# Mutations in a minibinder against a Streptomyces TetR/AcrR family domain

Target, a TetR/AcrR family transcriptional regulator C-terminal domain-containing protein from Streptomyces: MLSVARALRRRLRDHPHLVALVHERGLTDRMFLPAQRVLAREAHAAGLRGERAAEFVRAVQFQVVGHVLVERNRERAPAQHPAQEELRDAVSAGDDPALARALARPVDTERLFTTAVGALVRALLAPREEHPGADGRPGSR

Starting minibinder, 89 residues: MSKKKKEKKKRIKKNLKKLEKEAEKVKKEGNKELEKMVKEFIKALKNGASVDELSLIFVKILSYSIFNPLPHDDVLELPYKIIMELLDD

Here is the predicted structure of the unmutated complex.
Amino acid sequence: MLSVARALRRRLRDHPHLVALVHERGLTDRMFLPAQRVLAREAHAAGLRGERAAEFVRAVQFQVVGHVLVERNRERAPAQHPAQEELRDAVSAGDDPALARALARPVDTERLFTTAVGALVRALLAPREEHPGADGRPGSR
Amino acid sequence: MSKKKKEKKKRIKKNLKKLEKEAEKVKKEGNKELEKMVKEFIKALKNGASVDELSLIFVKILSYSIFNPLPHDDVLELPYKIIMELLDD
């Protein structure tokens, strides 16, 4: 599961000019089909079906794309990053200066990606205990 | 034919020759699925396929590379260069 997300992240990051060509030609959906097929297979192996499997596939794909977009933007324009004082004003009026300092530091994007996607996958595959009665109804989840 | 169009066709032919060499490397490495897709691109290009048709084959190879490390970047970079030359009209 996490290996599929890592592979997709790697491809999107390694050769952006190739991905740009695919996007310009209107073929982006075709490029993602093998990843979606593998994610669907893994969702099915985990017992997800129908809308839950679709939710899993879309959520993982969108999460990967979101990480890649933010990572690439930070790499392209490091000078556009907010200063520590600007972050402090935005996130707290001095209540948590350690947070503002942490947000101003460079991100370990590989570690963050692994942590975030791993948590997402675990949550999407977990039994929906708040909804076990709702699971017996079409359209509940 | 203008001098620019003649030089573009020469560059495409040069890159096609390089891609044929890449297909032979892929064949020797035993990667039958990759070999098939690269040869499909070569055949389509020689048969005068449109940029749209070539782009579809390119996407097959790129999609394959998501889960299957390519032995060398030229398997994708050469088709990319050829398509970019055809688009540069």

The target site was mostly helical. Leu8, Leu12, Leu18, Val19, Leu21, Val22, Leu27, Met31, Pro34, Ala35 and Val38 formed its nonpolar surface, interspersed with Arg11, Arg25, Arg30, His17 and the loop residue His15. The binder faced it with helices 3 and 4. Throughout, residues numbered below 50 belong to the target and those above 50 to the binder.

All structures and outcomes described here were computed, and none was measured. Each trial was compared with the parent sequence, the best design up to that point.

## Val51Ala

Val51, on binder helix 3, only grazed the target's Arg25. Replacing it with alanine was predicted to be neutral, and the parent sequence was kept. Ala51 made no lasting contact, so the original probably contributed little.

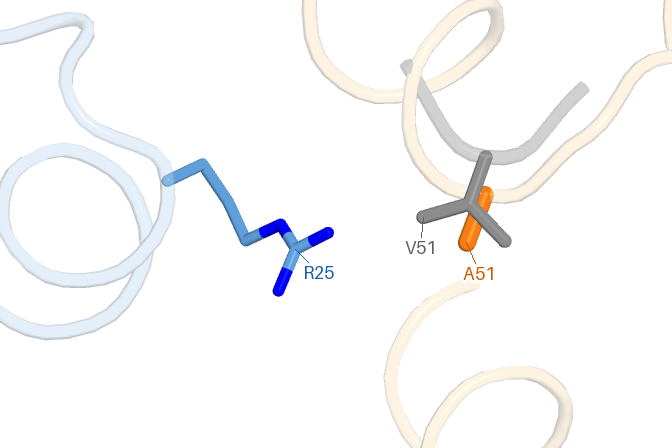
Val51Ala near Arg25, with the old side chain in gray, the new one in orange and target residues in blue. Each close-up shows one of several predicted models, with close polar atoms joined by dashes; some don't hold up in repeat predictions, and the text doesn't count them.

## Leu56Ile

Leu56, on helix 3, lay against the target's Leu27 and Arg30. Isoleucine was expected to leave affinity about unchanged and was not adopted. It reached the same two residues, suggesting that either isomer supplied adequate nonpolar surface.

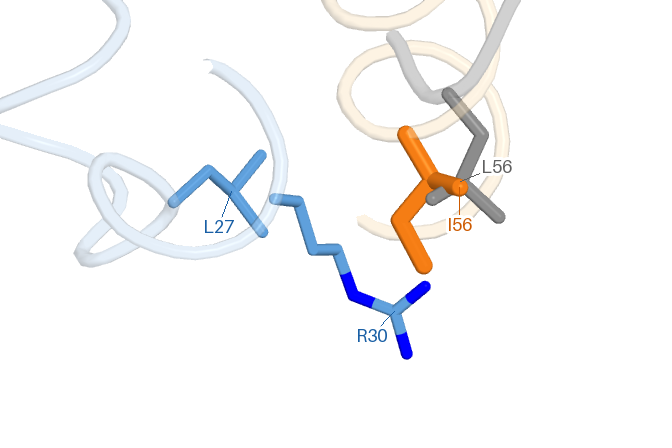
Leu56Ile with target residues Leu27 and Arg30.

## Glu77Gly

Glu77, on helix 4, rested against the target's His17 and hydrogen-bonded to it. The glycine variant was far less likely to bind, by the model, and was discarded. No reliable pose emerged. Glycine removes the hydrogen-bonding group and can weaken a helix, and either effect could have mattered.

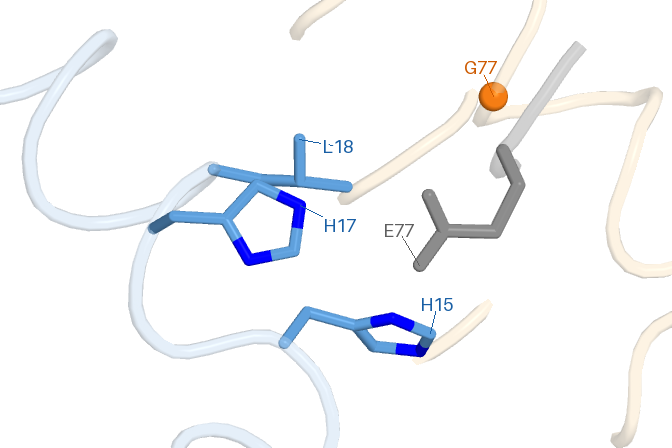
Glu77Gly with target residues His15, His17 and Leu18.

## Leu62Val

Leu62, on helix 3, contacted the target's Leu18 and Met31. Valine performed about equally in silico, so leucine stayed. Val62 kept Met31 and exchanged Leu18 for Val22, while the binder's Ser55 gained a hydrogen bond to Arg25. A smaller aliphatic residue apparently found equivalent packing.

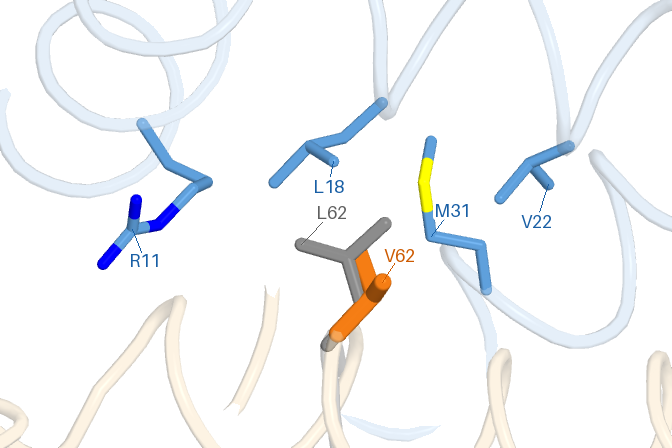
Leu62Val with target residues Arg11, Leu18, Val22 and Met31.

## Val59Ala

Val59, on helix 3, touched the target's Val22, Leu27, Arg30 and Met31. Shortening it to alanine was expected to enhance affinity, and the variant became the parent sequence. Ala59 retained only Val22 and Leu27, and the binder's Leu56 lost Leu27. A gain despite fewer contacts suggested that valine had crowded this spot, although alanine's greater helix propensity may also have helped.

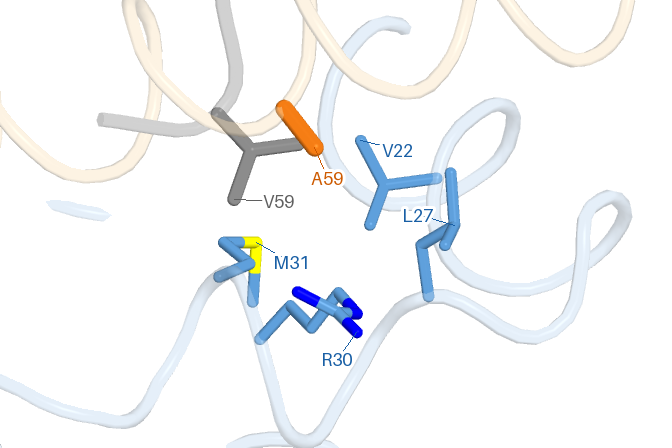
Val59Ala with target residues Val22, Leu27, Arg30 and Met31.

## Ile66Leu/Phe67Val

On helix 3, Ile66 touched the target's Leu12 and made a backbone hydrogen bond to Arg11, while Phe67 covered Leu8, Pro34, Ala35 and Val38. The double mutant was predicted to be strongly deleterious and was dropped. Leu66 added Met31 and Phe32, but Val67 held only Pro34, and the binder's Ala59 and Leu62 lost Val22 and Val19, respectively. Packing along the helix seemed disturbed, though neither mutation could be blamed individually.

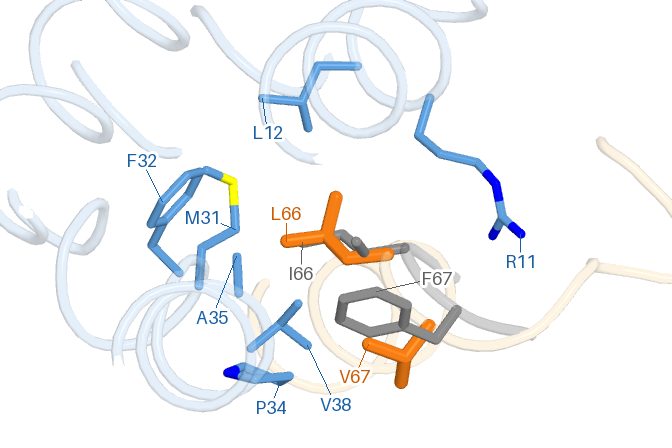
Ile66Leu/Phe67Val with target residues Arg11, Leu12, Met31, Phe32, Pro34, Ala35 and Val38.

## Glu77Val

Valine replaced Glu77, the hydrogen-bonding partner of the target's His17. The variant underperformed badly in silico, and glutamate was retained. As with glycine, the model could not place the binder with confidence. Nonpolar bulk seemed no substitute for the carboxylate, although valine is also a poor helix former.

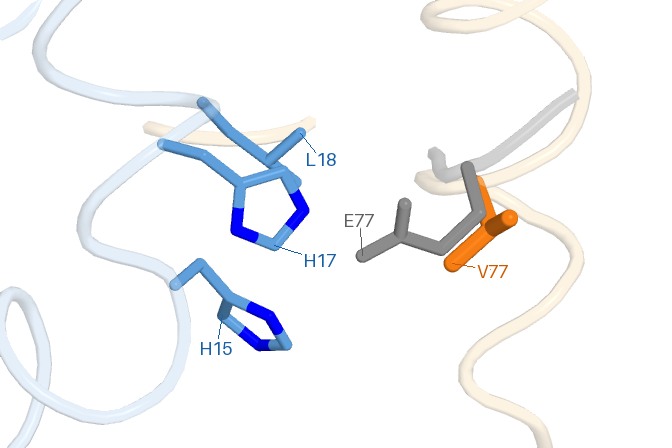
Glu77Val with target residues His15, His17 and Leu18.

## Leu62Phe

In the current parent sequence, Leu62 sat among the target's Leu18, Val19, Val22 and Met31. Phenylalanine was expected to reduce affinity sharply and was rejected. The ring gained Leu12 and lost Val22, and the binder's Ala59 also lost Val22. Ile66 gave up Leu12 and its backbone hydrogen bond, packing instead against Leu8 and Arg11, while Ser65 bonded to Arg11. Since valine had been tolerated, the ring was probably too large and displaced its neighbours.

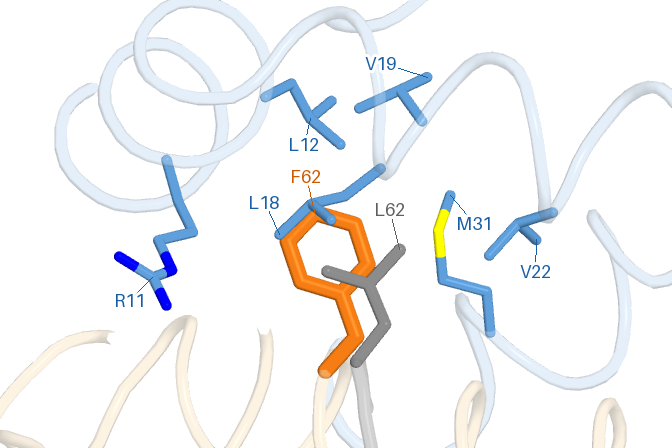
Leu62Phe with target residues Arg11, Leu12, Leu18, Val19, Val22 and Met31.

## Ser63Gly/Phe67Val

Ser63, on helix 3, hydrogen-bonded to the backbone of the target's Met31 and touched Met31 and Pro34; Phe67 spanned Leu8, Pro34, Ala35 and Val38. Together the mutations were predicted to be beneficial, and both entered the parent sequence. Gly63 scarcely met the target, while Val67 kept all the ring's partners except Leu8. The binder's Ile66 gained Met31, and Leu87 lost Arg25.

Two smaller residues may have let the helix settle more comfortably, but their contributions were not separated. Val67 had fared very differently alongside Leu66 and Ser63, so its neighbours evidently mattered.

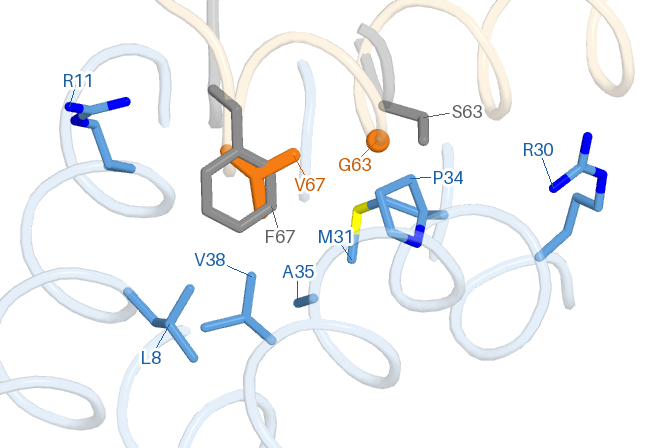
Ser63Gly/Phe67Val with target residues Leu8, Arg11, Arg30, Met31, Pro34, Ala35 and Val38.

## Ala59Val

Ala59, which touched the target's Val22 and Leu27, was returned to valine. By the model, the revertant was less likely to bind, so alanine remained. Val59 recovered Arg30 and Met31, and the binder's Leu56 recovered Leu27. Alanine was thus preferred in two backgrounds, despite making fewer contacts in both.

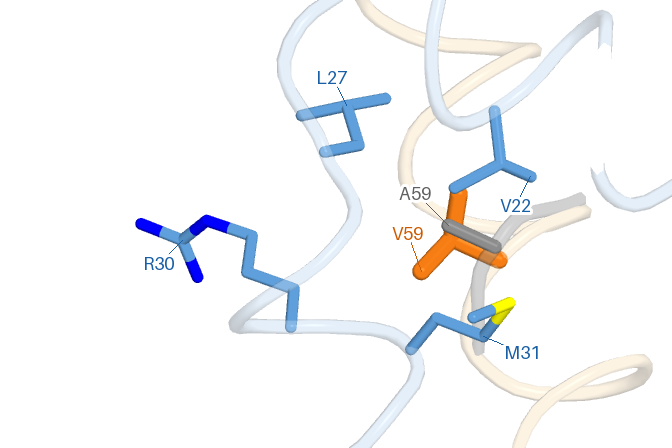
Ala59Val with target residues Val22, Leu27, Arg30 and Met31.

## Val67Ile

Val67 rested on the target's Pro34, Ala35 and Val38. Isoleucine underperformed in silico and was not carried forward. Its partners were identical, so the contacts did not explain the loss.

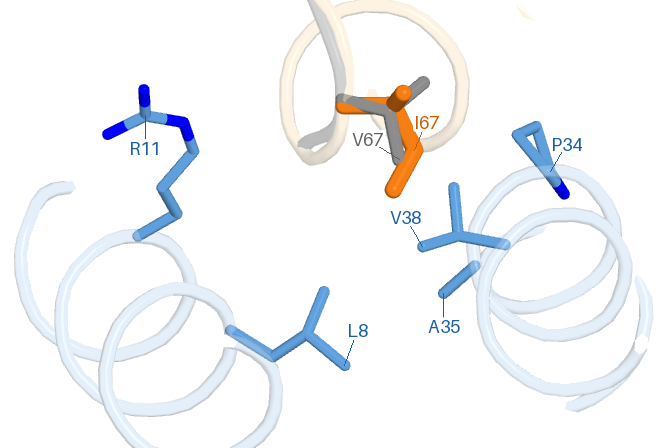
Val67Ile with target residues Leu8, Arg11, Pro34, Ala35 and Val38.

## Phe58Leu/Ser65Pro

On helix 3, Phe58 covered the target's Leu18, Leu21 and Val22, while Ser65 just brushed Arg11. A large reduction in affinity was expected for the pair, which was set aside. The binder shifted, leaving Leu58 in faint contact with Leu18 and Leu21 and Pro65 without a stable partner. Ala59 lost Leu27, and Ile66 lost Leu12 and Met31. Removal of the ring, distortion of the helix by proline, or both could have been responsible.

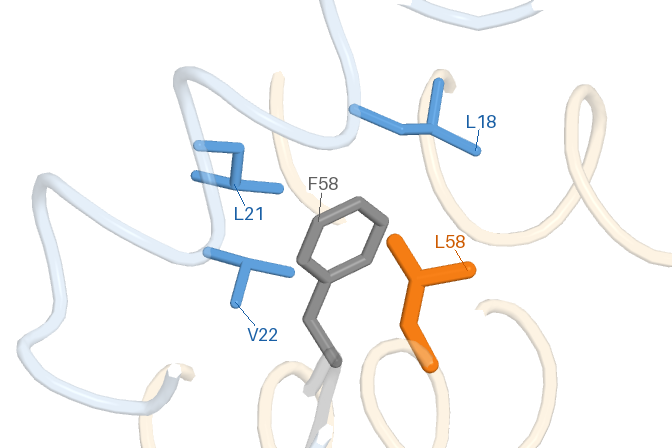
Phe58Leu with target residues Leu18, Leu21 and Val22.

## Gly63Ile

Gly63 made only glancing contact with the target's Met31 and Pro34. Isoleucine made the design much less likely to bind, by the model, and glycine was kept. Ile63 met Pro34 and Ala35 in an altered pose, in which the binder's Phe58 left Leu21 and Val22 for His15, and Ala59 lost Val22. New contacts from Asp52 to Leu27 and Leu56 to Met31 did not compensate. The gap beside glycine was probably too narrow for a branched side chain.

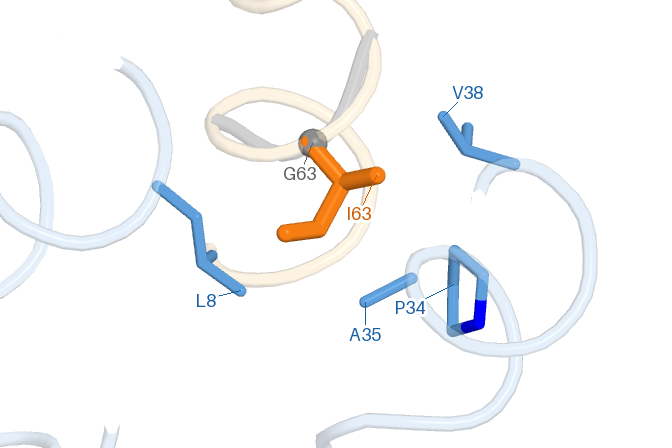
Gly63Ile with target residues Leu8, Pro34, Ala35 and Val38, the old binder laid onto the new pose.

## Val67Ala

Val67, in contact with the target's Pro34, Ala35 and Val38, was trimmed to alanine. The prediction was neutral, leaving the parent sequence unchanged. Ala67 kept only Pro34 but formed a backbone hydrogen bond to Arg11, which may have offset the lost packing.

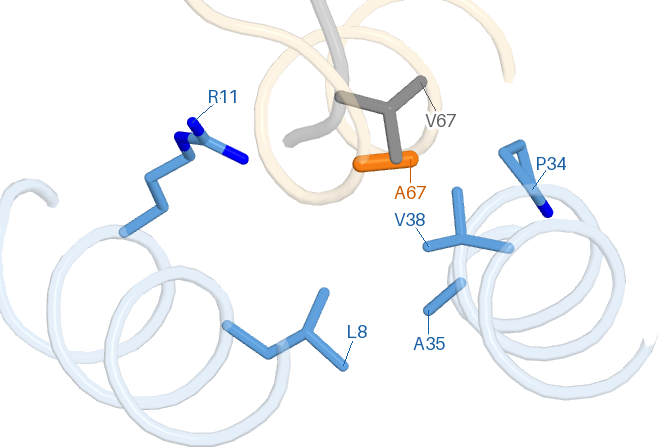
Val67Ala with target residues Leu8, Arg11, Pro34, Ala35 and Val38.

## Ser55Asp/Glu77Gln

Ser55, on helix 3, lay against the target's Arg25, and Glu77 now hydrogen-bonded to both His15 and His17. The combination was predicted to be deleterious and was not retained. Asp55 formed a salt bridge with Arg25, but Gln77 lost both hydrogen bonds and merely skimmed His15 and Leu18. Elsewhere on the binder, Asn68 gained a backbone hydrogen bond to Arg11, Leu76 gained His15, and Ile83 lost Leu21. The earlier results at position 77 pointed to the missing carboxylate, although neither mutation was tested alone.

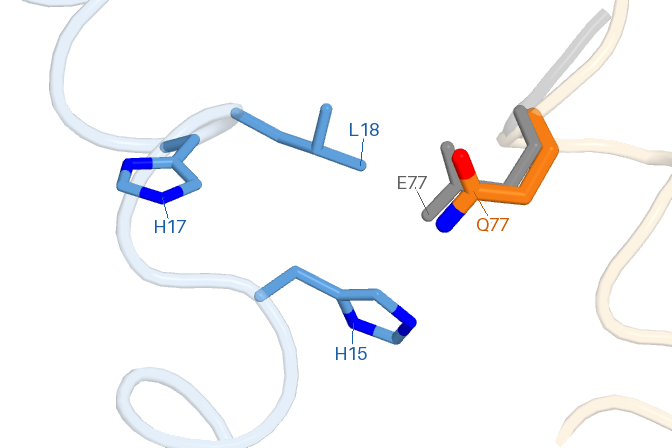
Glu77Gln with target residues His15, His17 and Leu18.

## Val67Arg

Arginine replaced Val67 over the target's Pro34, Ala35 and Val38. It was expected to reduce affinity greatly, and valine stayed. Arg67 kept Val38 and formed a salt bridge with Glu42, but also approached the positively charged Arg41. The pose changed much as with Ile63, pulling the binder's Phe58 off Leu21 and Val22, and Ala59 off Val22. A long, charged side chain appeared ill suited to this nonpolar patch.

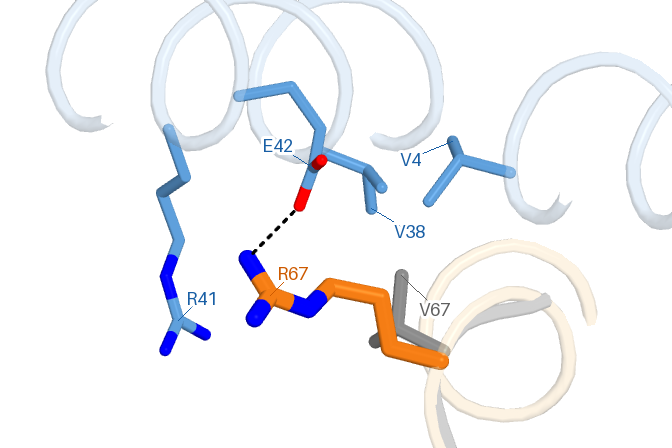
Val67Arg with target residues Val4, Val38, Arg41 and Glu42, the old binder laid onto the new pose.

## Phe58Tyr

Phe58 lay across the target's Leu18, Leu21 and Val22. Tyrosine underperformed it in silico and was passed over. The same contacts persisted and offered no explanation, though placing a hydroxyl among nonpolar residues may have carried a cost.

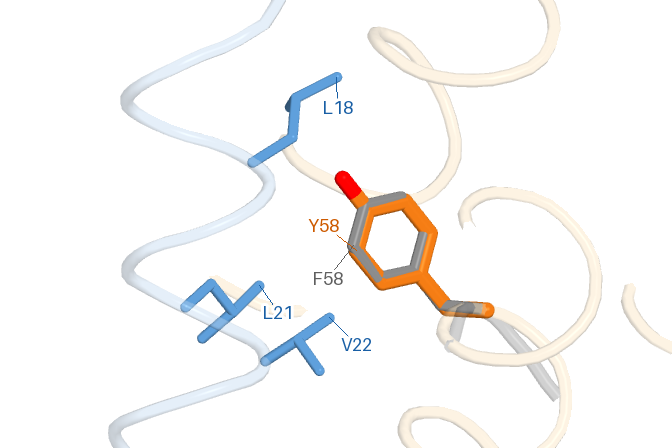
Phe58Tyr with target residues Leu18, Leu21 and Val22.

## Val67His/Leu76Thr

Val67 contacted the target's Pro34, Ala35 and Val38, and Leu76, on helix 4, contacted Leu18. The pair was predicted to be highly deleterious and was discarded. His67 held only Val38, and Thr76 left Leu18, barely reaching His15. The binder moved, with Phe58 again losing Leu21 and Val22, and Ala59 losing Val22. The resemblance to the Arg67 pose implicated histidine, but the loss of leucine could also have contributed.

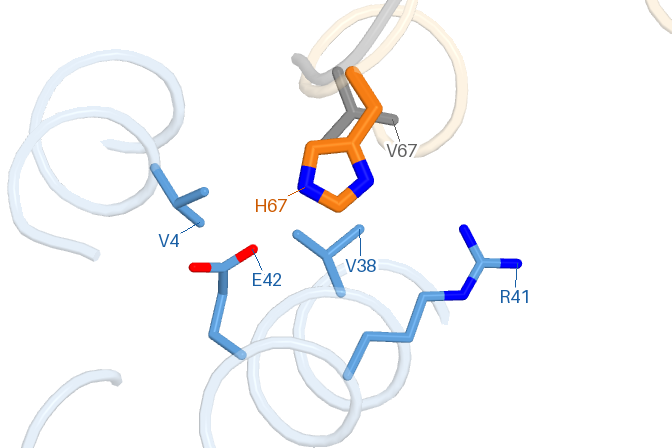
Val67His with target residues Val4, Val38, Arg41 and Glu42, the old binder laid onto the new pose.

## The resulting design and the preferences of the target

The best design carried Val59Ala/Ser63Gly/Phe67Val. It far outperformed the starting minibinder in silico, and its interface was predicted with confidence.

Final sequence: MSKKKKEKKKRIKKNLKKLEKEAEKVKKEGNKELEKMVKEFIKALKNGASVDELSLIFAKILGYSIVNPLPHDDVLELPYKIIMELLDD

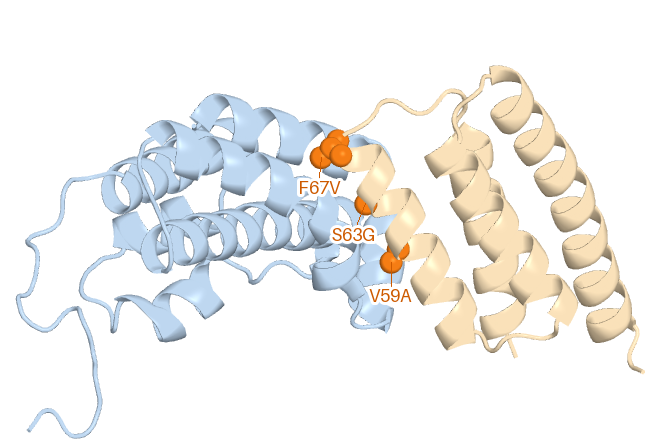
The whole final complex, with the target in pale blue, the binder in pale orange and side chains that differ from the start as orange spheres.

The predictions favored nonpolar packing along binder helix 3: phenylalanine at 58 over the target's Leu18, Leu21 and Val22, leucine or valine at 62 beside Met31, and leucine or isoleucine at 56 against Arg30. Ile66 met Leu12 and Met31. Between these residues, small side chains were preferred, with alanine at 59 and the combination of glycine at 63 and valine or alanine at 67, facing Pro34.

On helix 4, the predictions favored glutamate at 77, hydrogen-bonded to the target's His15 and His17; every variant lacking it fared worse. Leu76, Tyr80, Ile83 and Met84 covered Leu18 and Leu21, Asp73 bonded to His15, and Asp52 on helix 3 paired with Arg25, although none of these was tested alone.

The model disfavored valine at 59, an aromatic ring at 62, a large branched residue at 63, tyrosine at 58, and isoleucine or arginine at 67. Proline at 65, leucine at 58 or 66, histidine at 67, threonine at 76 and aspartate at 55 lost only as members of pairs, so the evidence against each was weaker. Extra contacts and new salt bridges were not enough to improve predicted binding when they displaced the packing around the target's Leu21 and Val22.